# Mutations in a nanobody designed against a bacterial leucine–tRNA ligase

Target, a leucine–tRNA ligase sequence (possibly a single domain) from a gammaproteobacterium: MWNQLGNQNIIIDVEWPEADESLLEKKSIEIAIQINGKLRGQITVDSNLPQIEIEKIAKEQENIRKYIEGKDTKKIIYIDKKLLNFVI

Starting nanobody: EVQLVESGGGQVETGGSLRLSCQASGSFSRIILNAWFRQRPGKEREFVATIWTSDGDTTYGSSVKGRFTISRDNAKSTVYLQMNSLKPEDTAVYYCYAVTSSSNSWGQGTQVTVSS

Structure prediction before any mutation:
């Protein structure tokens, strides 16, 4: 009659994307973190993460937090995908 | 290293709803932020939503704000994306993303297809 192989053609031969080339090409960037122009650390994040989130992630780094904790940030300078400078 | 596994993708009609899940596992430092990204056919990967684990603060992409809700169950290390009022332009592979103090990680993606 029919052995309806349609149910078994759900072989999870799932391969797609086998390698998402766009994801692989752009996933992680290193952003240098400066405080008053001096390099104090770096973070690794996706390049398409919003700047506000990148700023917040940078502030969570222990070697950054110790410099900015309890202080008002006067200015934030962001060089797209390369550098974030907190002027305190 | 954190490992992320998405689930809940599938096919749905315009106006429908889906809920995506992303389970984190492995040996890692605390996750500080979870996010969802998507890649629509022929387009670059784009930001969808973020949630901060410390206070639950969320941010949404303009094309999904008001329709999608990100949430997190800290006890299960699981992040969710509730997608309502789906449109054909929401068709994409959806990726879970996590940032820890030392690294970031991606899931393998789950397909969402919204039909007319």
């Amino acid at each position: 009659m029919w052995n309806q192989l349609g149910n078994q053609n759900i072989i999870i031969d799932v391969e797609w994307p086998e390698a998402d080339e766009s994801l692989l090409e752009k996933k992680s960037i290193e952003i240098a973190i400066q405080i008053n122009g001096k390099l104090r650390g770096q973070i690794t994040v996706d390049s398409n993460l919003p700047q506000i989130e990148i700023e917040k992630i940078a502030k969570e780094q222990e070697n950054i937090r110790k410099y900015i904790e309890g202080k008002d940030t006067k200015k934030i300078i962001y060089i797209d995908k390369k550098l974030l400078n907190f002027v305190i | 290293e954190v490992q992320l596994v998405e689930s809940g993708g599938g096919q749905v009609e315009t106006g429908g709803s889906l809920r995506l899940s992303c389970q984190a596992s492995g040996s890692f430092s605390r996750i500080i932020l979870n996010a969802w990204f998507r890649q629509r056919p022929g387009k670059e990967r784009e930001f969808v939503a973020t949630i901060w684990t410390s206070d639950g603060d969320t941010t949404y992409g303009s094309s999904v704000k008001g329709r999608f809700t990100i949430s997190r169950d800290n006890a299960k290390s699981t992040v969710y994306l509730q997608m309502n009022s789906l449109k054909p332009e929401d068709t994409a592979v959806y990726y879970c993303y996590a940032v820890t103090s030392s690294s970031n990680s991606w899931g393998q993606g789950t397909q969402v297809t919204v039909s007319s």

The site has a helical side, bearing target residues E53, K56 and I57, and a side made of strands and loops, including S28, T44, D46 and N48. In the starting design, CDR1 and CDR2 face the helix, the framework lies against D46 and the nearby loops, and CDR3 reaches both sides. Residues are numbered sequentially along each chain, without an antibody scheme.

All structures and effects described here come from computation, and none was measured experimentally. Each step mutates the template, meaning the best design up to that point, and is compared with it.

## Step 1: R30F+L33N+W52Y

These mutations are predicted to stabilize the complex greatly. In CDR2, W52 hydrogen-bonded to target E53 and rested against K56, I57 and E60. Y52 gives up E60 but bonds to both the side chain and backbone of E53, plausibly because its hydroxyl suits this polar helix face. In CDR1, residue 33 moves from target E53 to I57, while F30 has no lasting contact where R30 grazed E60.

The binder also shifts: its S54 gains a hydrogen bond to target E60 and its F47 meets L49 and E53, while its T50 and N104 each lose a hydrogen bond. No single mutation can be credited, and all three enter the template.

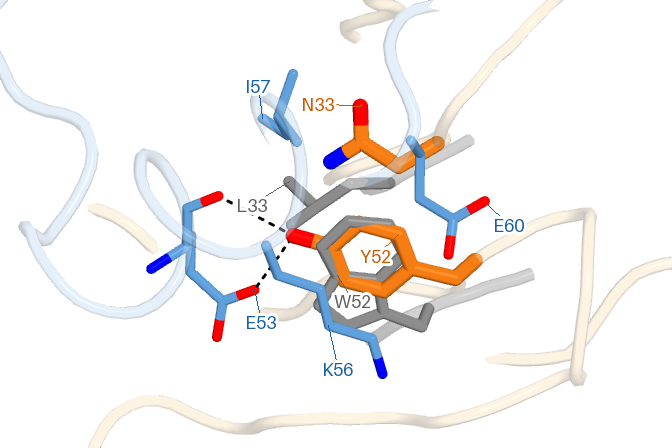
W52Y and L33N beside target E53, K56, I57 and E60, with old side chains gray, new ones orange and target residues blue. These views use one predicted model apiece and draw its polar contacts as dashes; the text follows the consensus of the predictions, so the two can differ.

## Step 2: D57N+T59P+N104D

Predicted binding is sharply reduced, and the variant cannot be placed reliably on the target. In the template, binder D57 forms a salt bridge with target K56, T59 hydrogen-bonds to E53, and N104 to S28. Proline has no hydroxyl to offer E53, and D104 would bring negative charge near target D46. Either could contribute, but the effects are not separable. The template is unchanged.

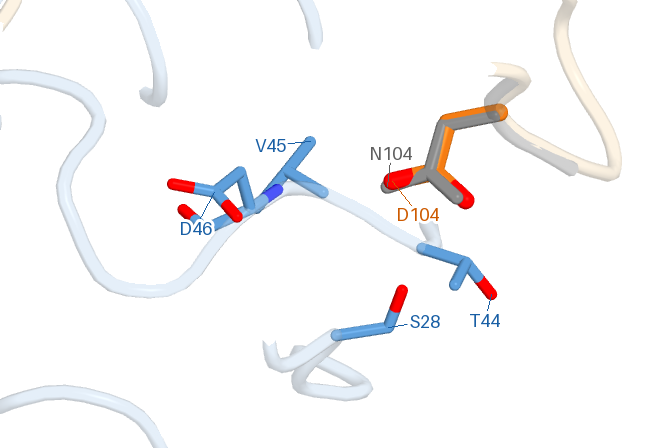
N104D, overlaid on the template pose, with target S28, T44, V45 and D46.

## Step 3: F30S+N33L+Y52N

This variant is a much poorer predicted binder, with no dependable binding orientation, and is discarded. Binder F30 had no stable contact to lose, whereas N33 touched target I57 and Y52 engaged E53, K56 and I57. Asparagine at 52 is probably too short to span those residues, although the other mutations may share responsibility.

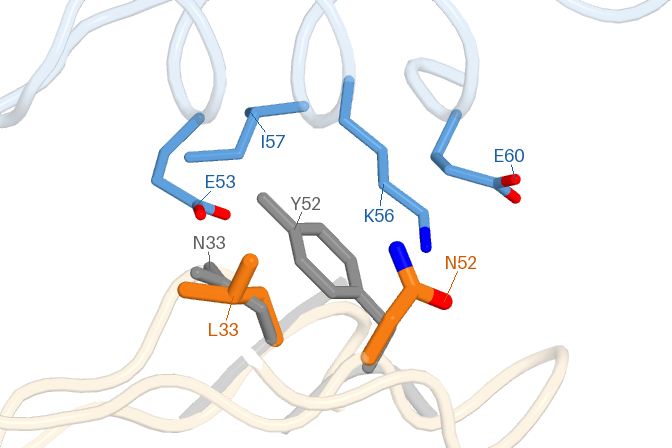
Y52N and N33L, overlaid on the template pose, with target E53, K56, I57 and E60.

## Step 4: T53S+S101Q+S103D

Predicted affinity increases. In CDR3, S101 hydrogen-bonded to target Q61 through its own backbone. Q101 retains that bond, adds side-chain bonds to the backbone of E60 and E62, and lies against Q61 and E62. Binder residue 53 still makes no persistent contact, and residue 103 still only brushes target T44. The longer reach of glutamine is the likeliest explanation, though it is not isolated here. All three mutations are carried forward.

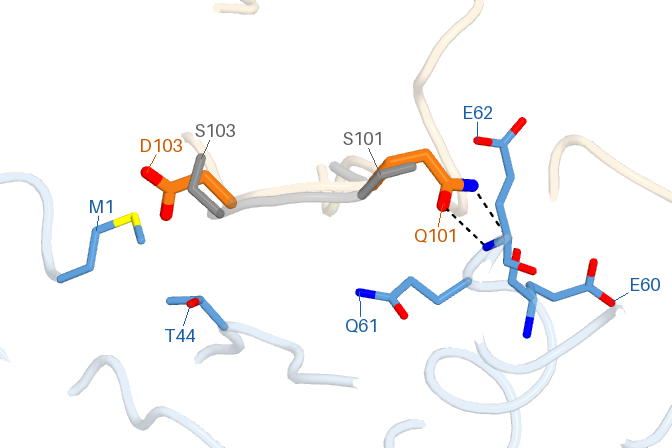
S101Q and S103D with target M1, T44, E60, Q61 and E62.

## Step 5: N33T

N33T is predicted to be very harmful. Threonine touches target I57 just as asparagine did, but the binder shifts and its Q101 loses both the backbone bond and the close contact with target Q61. The local contact does not explain the result; a β-branched residue here may disturb how the loops sit. N33 stays.

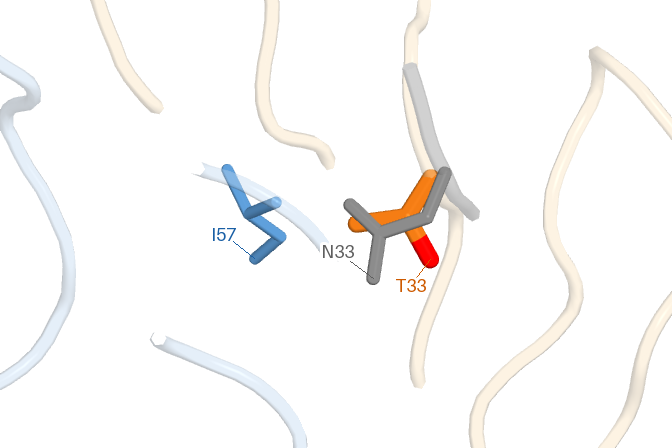
N33T next to target I57.

## Step 6: N33D+D55G+D103W

The combination is predicted to destabilize the complex severely, leaving its geometry uncertain. N33D puts a charge where the binder met the hydrophobic target I57, D55G removes a salt bridge to K56, and D103W adds bulk at a position that only skimmed T44. Any of these could be costly, and none is adopted.

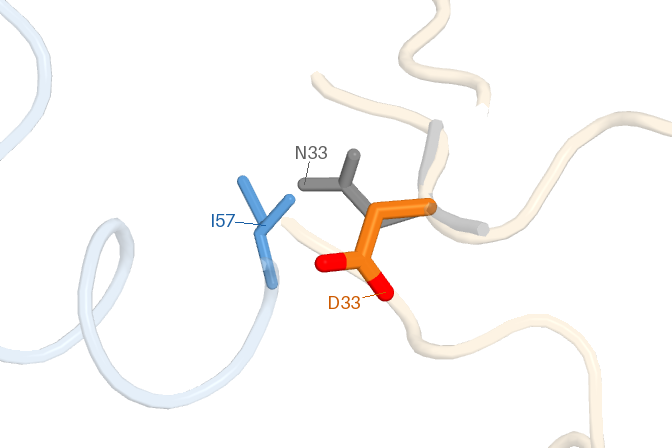
N33D, overlaid on the template pose, near target I57.

## Step 7: Y97F

Predicted affinity decreases steeply, and no convincing complex is obtained. Y97, in CDR3, lies against target D46 and hydrogen-bonds to its backbone. Phenylalanine keeps the ring and lacks only the hydroxyl, which suggests that this bond to the target strand is a key anchor. The template keeps Y97.

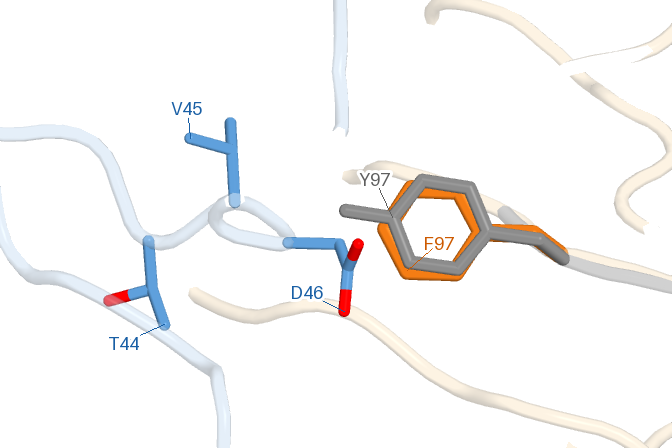
Y97F, overlaid on the template pose, with target T44, V45 and D46.

## Step 8: Y52D

Y52D gives a far poorer predicted binder whose position on the target is unresolved. Aspartate lacks the ring that covered target K56 and I57, and it would set a negative charge beside E53, the former hydrogen-bond partner. Lost surface and repulsion probably both matter, and the mutation is dropped.

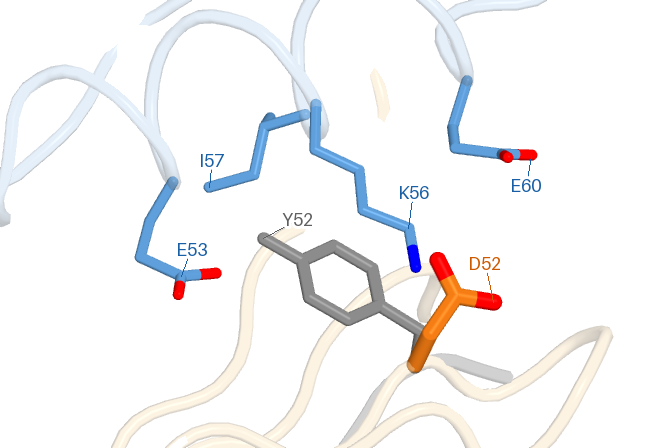
Y52D, overlaid on the template pose, with target E53, K56, I57 and E60.

## Step 9: T59K

Predicted binding is greatly reduced. Lysine might seem a natural partner for target E53, but K59 merely rests against it, losing the hydrogen bond of T59 without forming a salt bridge. Binder I32 also leaves target I57 and Q101 loses its bond to Q61, while binder R45 and T50 gain contacts with K26 and E53. A short hydroxyl side chain appears to fit better than a long charged one, and T59 is retained.

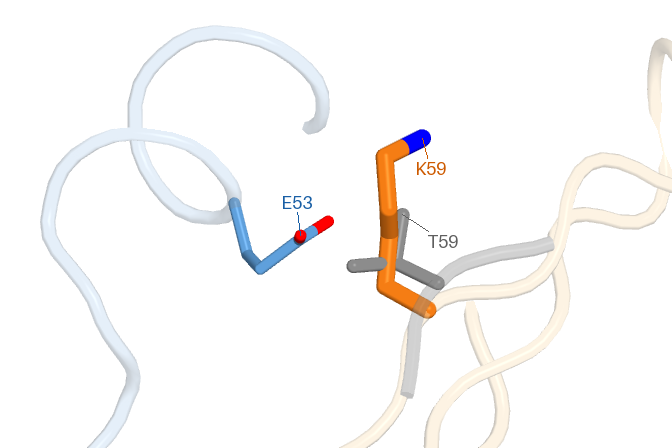
T59K beside target E53.

## Step 10: S54N+Q101H+N104T

Together these are predicted to be highly harmful, and the model finds no trustworthy binding mode. Each replaces a hydrogen-bonding residue: binder S54 bonded to target E60, Q101 to the E60–E62 stretch, and N104 to S28. The replacements are also polar, so reach and geometry may matter more than polarity alone. Their separate effects are unknown, and the template stands.

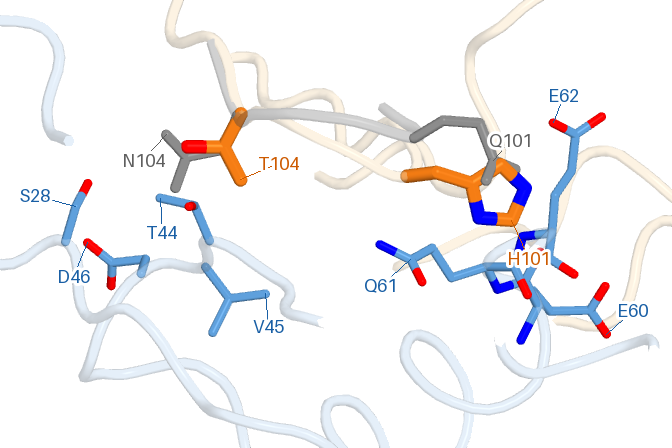
Q101H and N104T, overlaid on the template pose, with target S28, T44, V45, D46, E60, Q61 and E62.

## Step 11: N33I+Y52W+S54H

This set is predicted to destabilize the complex markedly, with no well-defined placement, and is not kept. It alters the binder's contacts with target I57, E53 and E60 at once. Tryptophan at 52 did engage the helix in the starting design, so the trouble may come from combining it with a branched I33 and a larger H54.

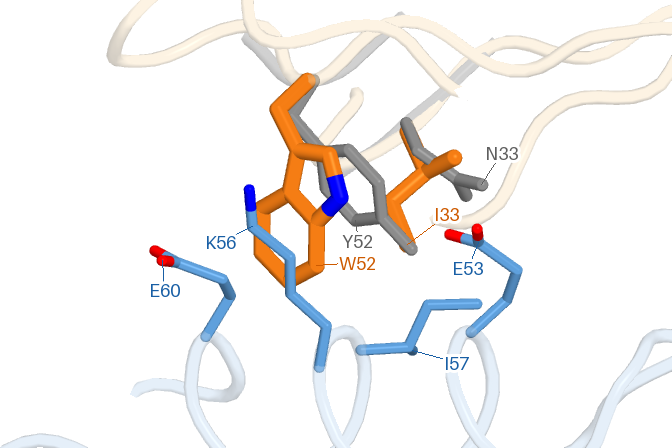
Y52W and N33I, overlaid on the template pose, with target E53, K56, I57 and E60.

## Step 12: D57S

D57S is predicted to be helpful. In CDR2, D57 formed a salt bridge with target K56, whereas S57 makes only glancing contact with it, so the contacts do not account for the gain. Exposed salt bridges often contribute little, and removing a negative charge may suit a helix that carries E53 and E60. S57 joins the template.

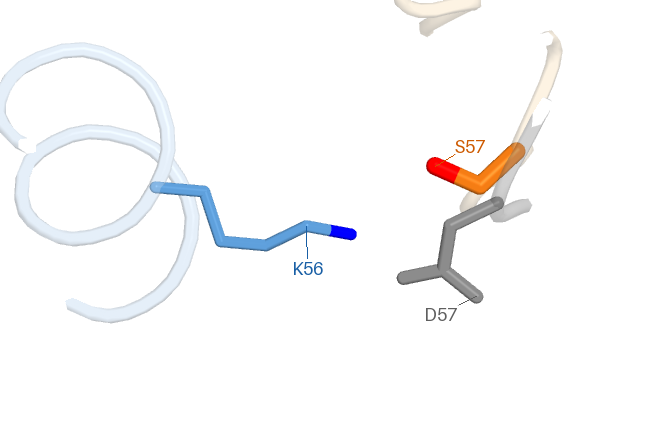
D57S beside target K56.

## Step 13: Y52I

Predicted affinity falls substantially, and the binder has no secure position on the target. Isoleucine is hydrophobic but can neither hydrogen-bond to target E53 nor present a flat ring to K56 and I57. Together with Y52D, this suggests that the position needs a large aromatic residue able to donate a hydrogen bond. Y52 remains.

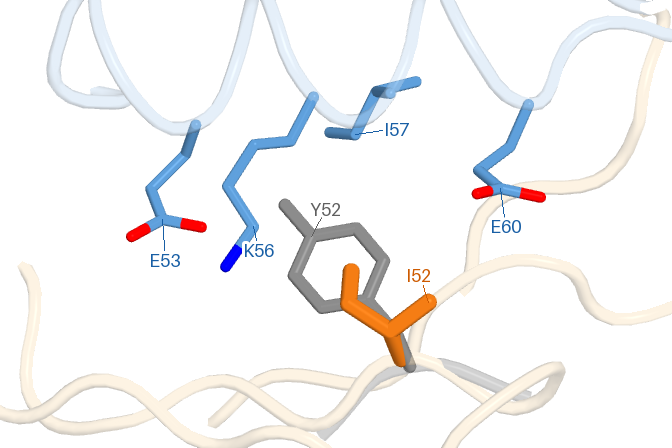
Y52I, overlaid on the template pose, with target E53, K56, I57 and E60.

## Step 14: Q101R

Q101R makes a much poorer predicted binder. In the current template, Q101 hydrogen-bonds to the backbone of target E60 and E62 and lies against E62. Arginine only brushes Q61, E62 and N63, forming no salt bridge despite the nearby glutamates. This patch seems to favor an amide that fits the backbone over a complementary charge, and Q101 is kept.

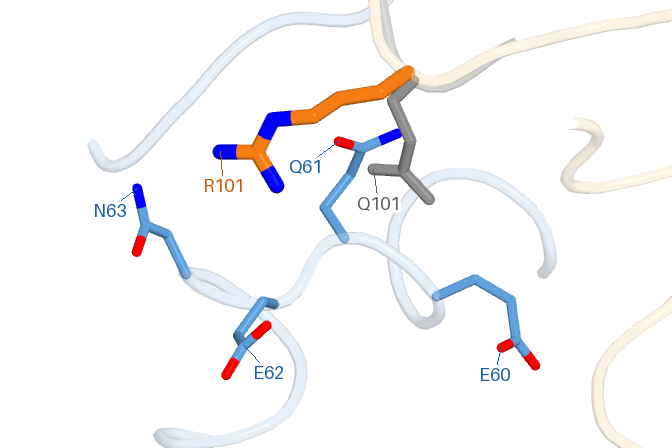
Q101R with target E60, Q61, E62 and N63.

## Step 15: N104A

Predicted binding is strongly reduced. N104 hydrogen-bonded to target S28 and sat against T44 and V45, while alanine retains only a faint contact with T44. Binder I32 and V99 also lose their contacts with target I57 and V45, and new ones from T50 to E53 and T59 to K56 do not compensate. The asparagine probably holds CDR3 against the strands, and it stays.

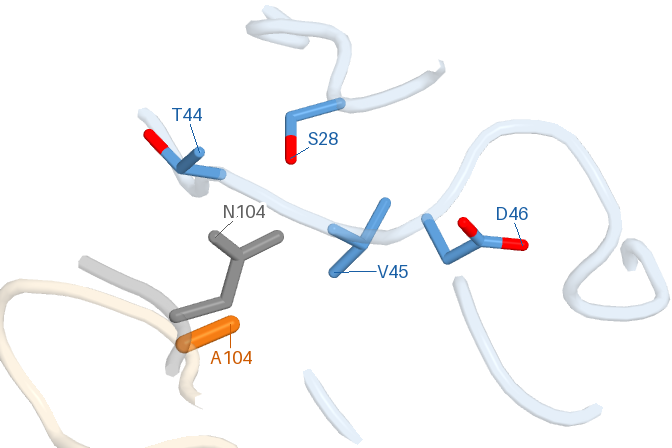
N104A with target S28, T44, V45 and D46.

## Step 16: Y97L

Y97L is predicted to destabilize the complex considerably, and no credible arrangement emerges. Leucine lacks both the ring that lay against target D46 and the hydroxyl that bonded to its backbone. As with Y97F, hydrophobic bulk alone appears insufficient. The template is unchanged.

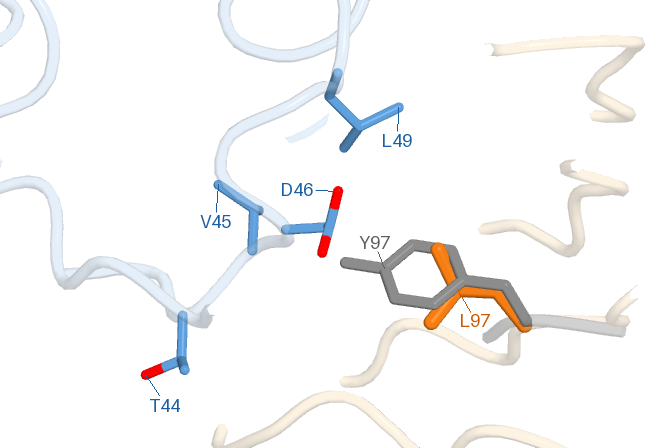
Y97L, overlaid on the template pose, with target T44, V45, D46 and L49.

## Step 17: Y52S+S57G+Y97R

These mutations are predicted to be very harmful, leaving the complex poorly defined, and are discarded. They remove the tyrosines that bonded to target E53 and D46, along with the light contact of binder S57 with K56. Arginine could in principle pair with D46, but the variant offers no sign of rescue. Earlier single mutations make the lost tyrosines the probable cause.

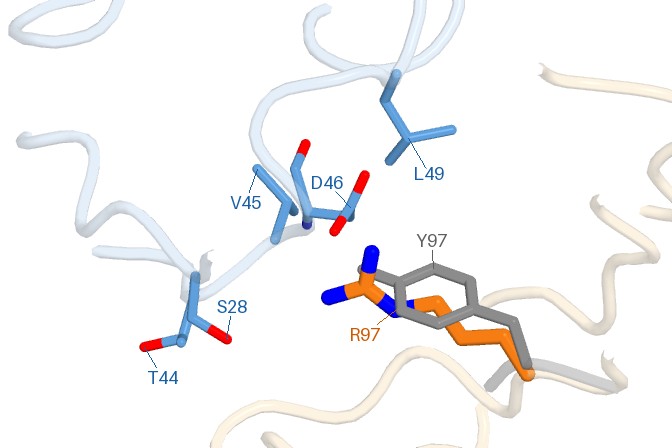
Y97R, overlaid on the template pose, with target S28, T44, V45, D46 and L49.

## Final design

The best design overall is the template from step 12, carrying R30F+L33N+W52Y+T53S+D57S+S101Q+S103D. It is a far better predicted binder than the starting nanobody, and its interface is modelled with confidence.

Final nanobody: EVQLVESGGGQVETGGSLRLSCQASGSFSFIINNAWFRQRPGKEREFVATIYSSDGSTTYGSSVKGRFTISRDNAKSTVYLQMNSLKPEDTAVYYCYAVTQSDNSWGQGTQVTVSS

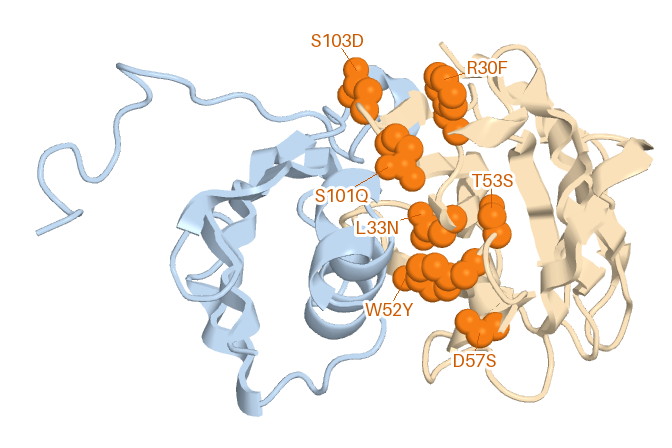
The final complex, with the target pale blue, the binder pale orange and side chains that differ from the start as orange spheres.

## What the predictions favor at this site

On the helical side, the predictions favor tyrosine at binder position 52, bonding to target E53 and covering K56 and I57. Around it they favor small, neutral polar residues: N33 against I57, T59 bonding to E53, and serine over aspartate at 57. S54 bonds to target E60, though it is never varied alone. Glutamine at 101 suits the backbone of target E60 and E62.

On the strand side, they favor Y97, with its hydroxyl bonded to the backbone of target D46, and N104, bonded to S28. Binder framework residues F37, R45, F47, Y95 and W106 cover D46 and the adjoining loops, with R45 forming a salt bridge to D46; these positions are untested.

The predictions argue against replacing either tyrosine at 52 or 97, placing threonine at 33, or trimming 104 to alanine. They also argue against adding positive charge simply because the site is acidic: lysine at 59 and arginine at 101 both give up hydrogen bonds from neutral side chains without gaining a salt bridge.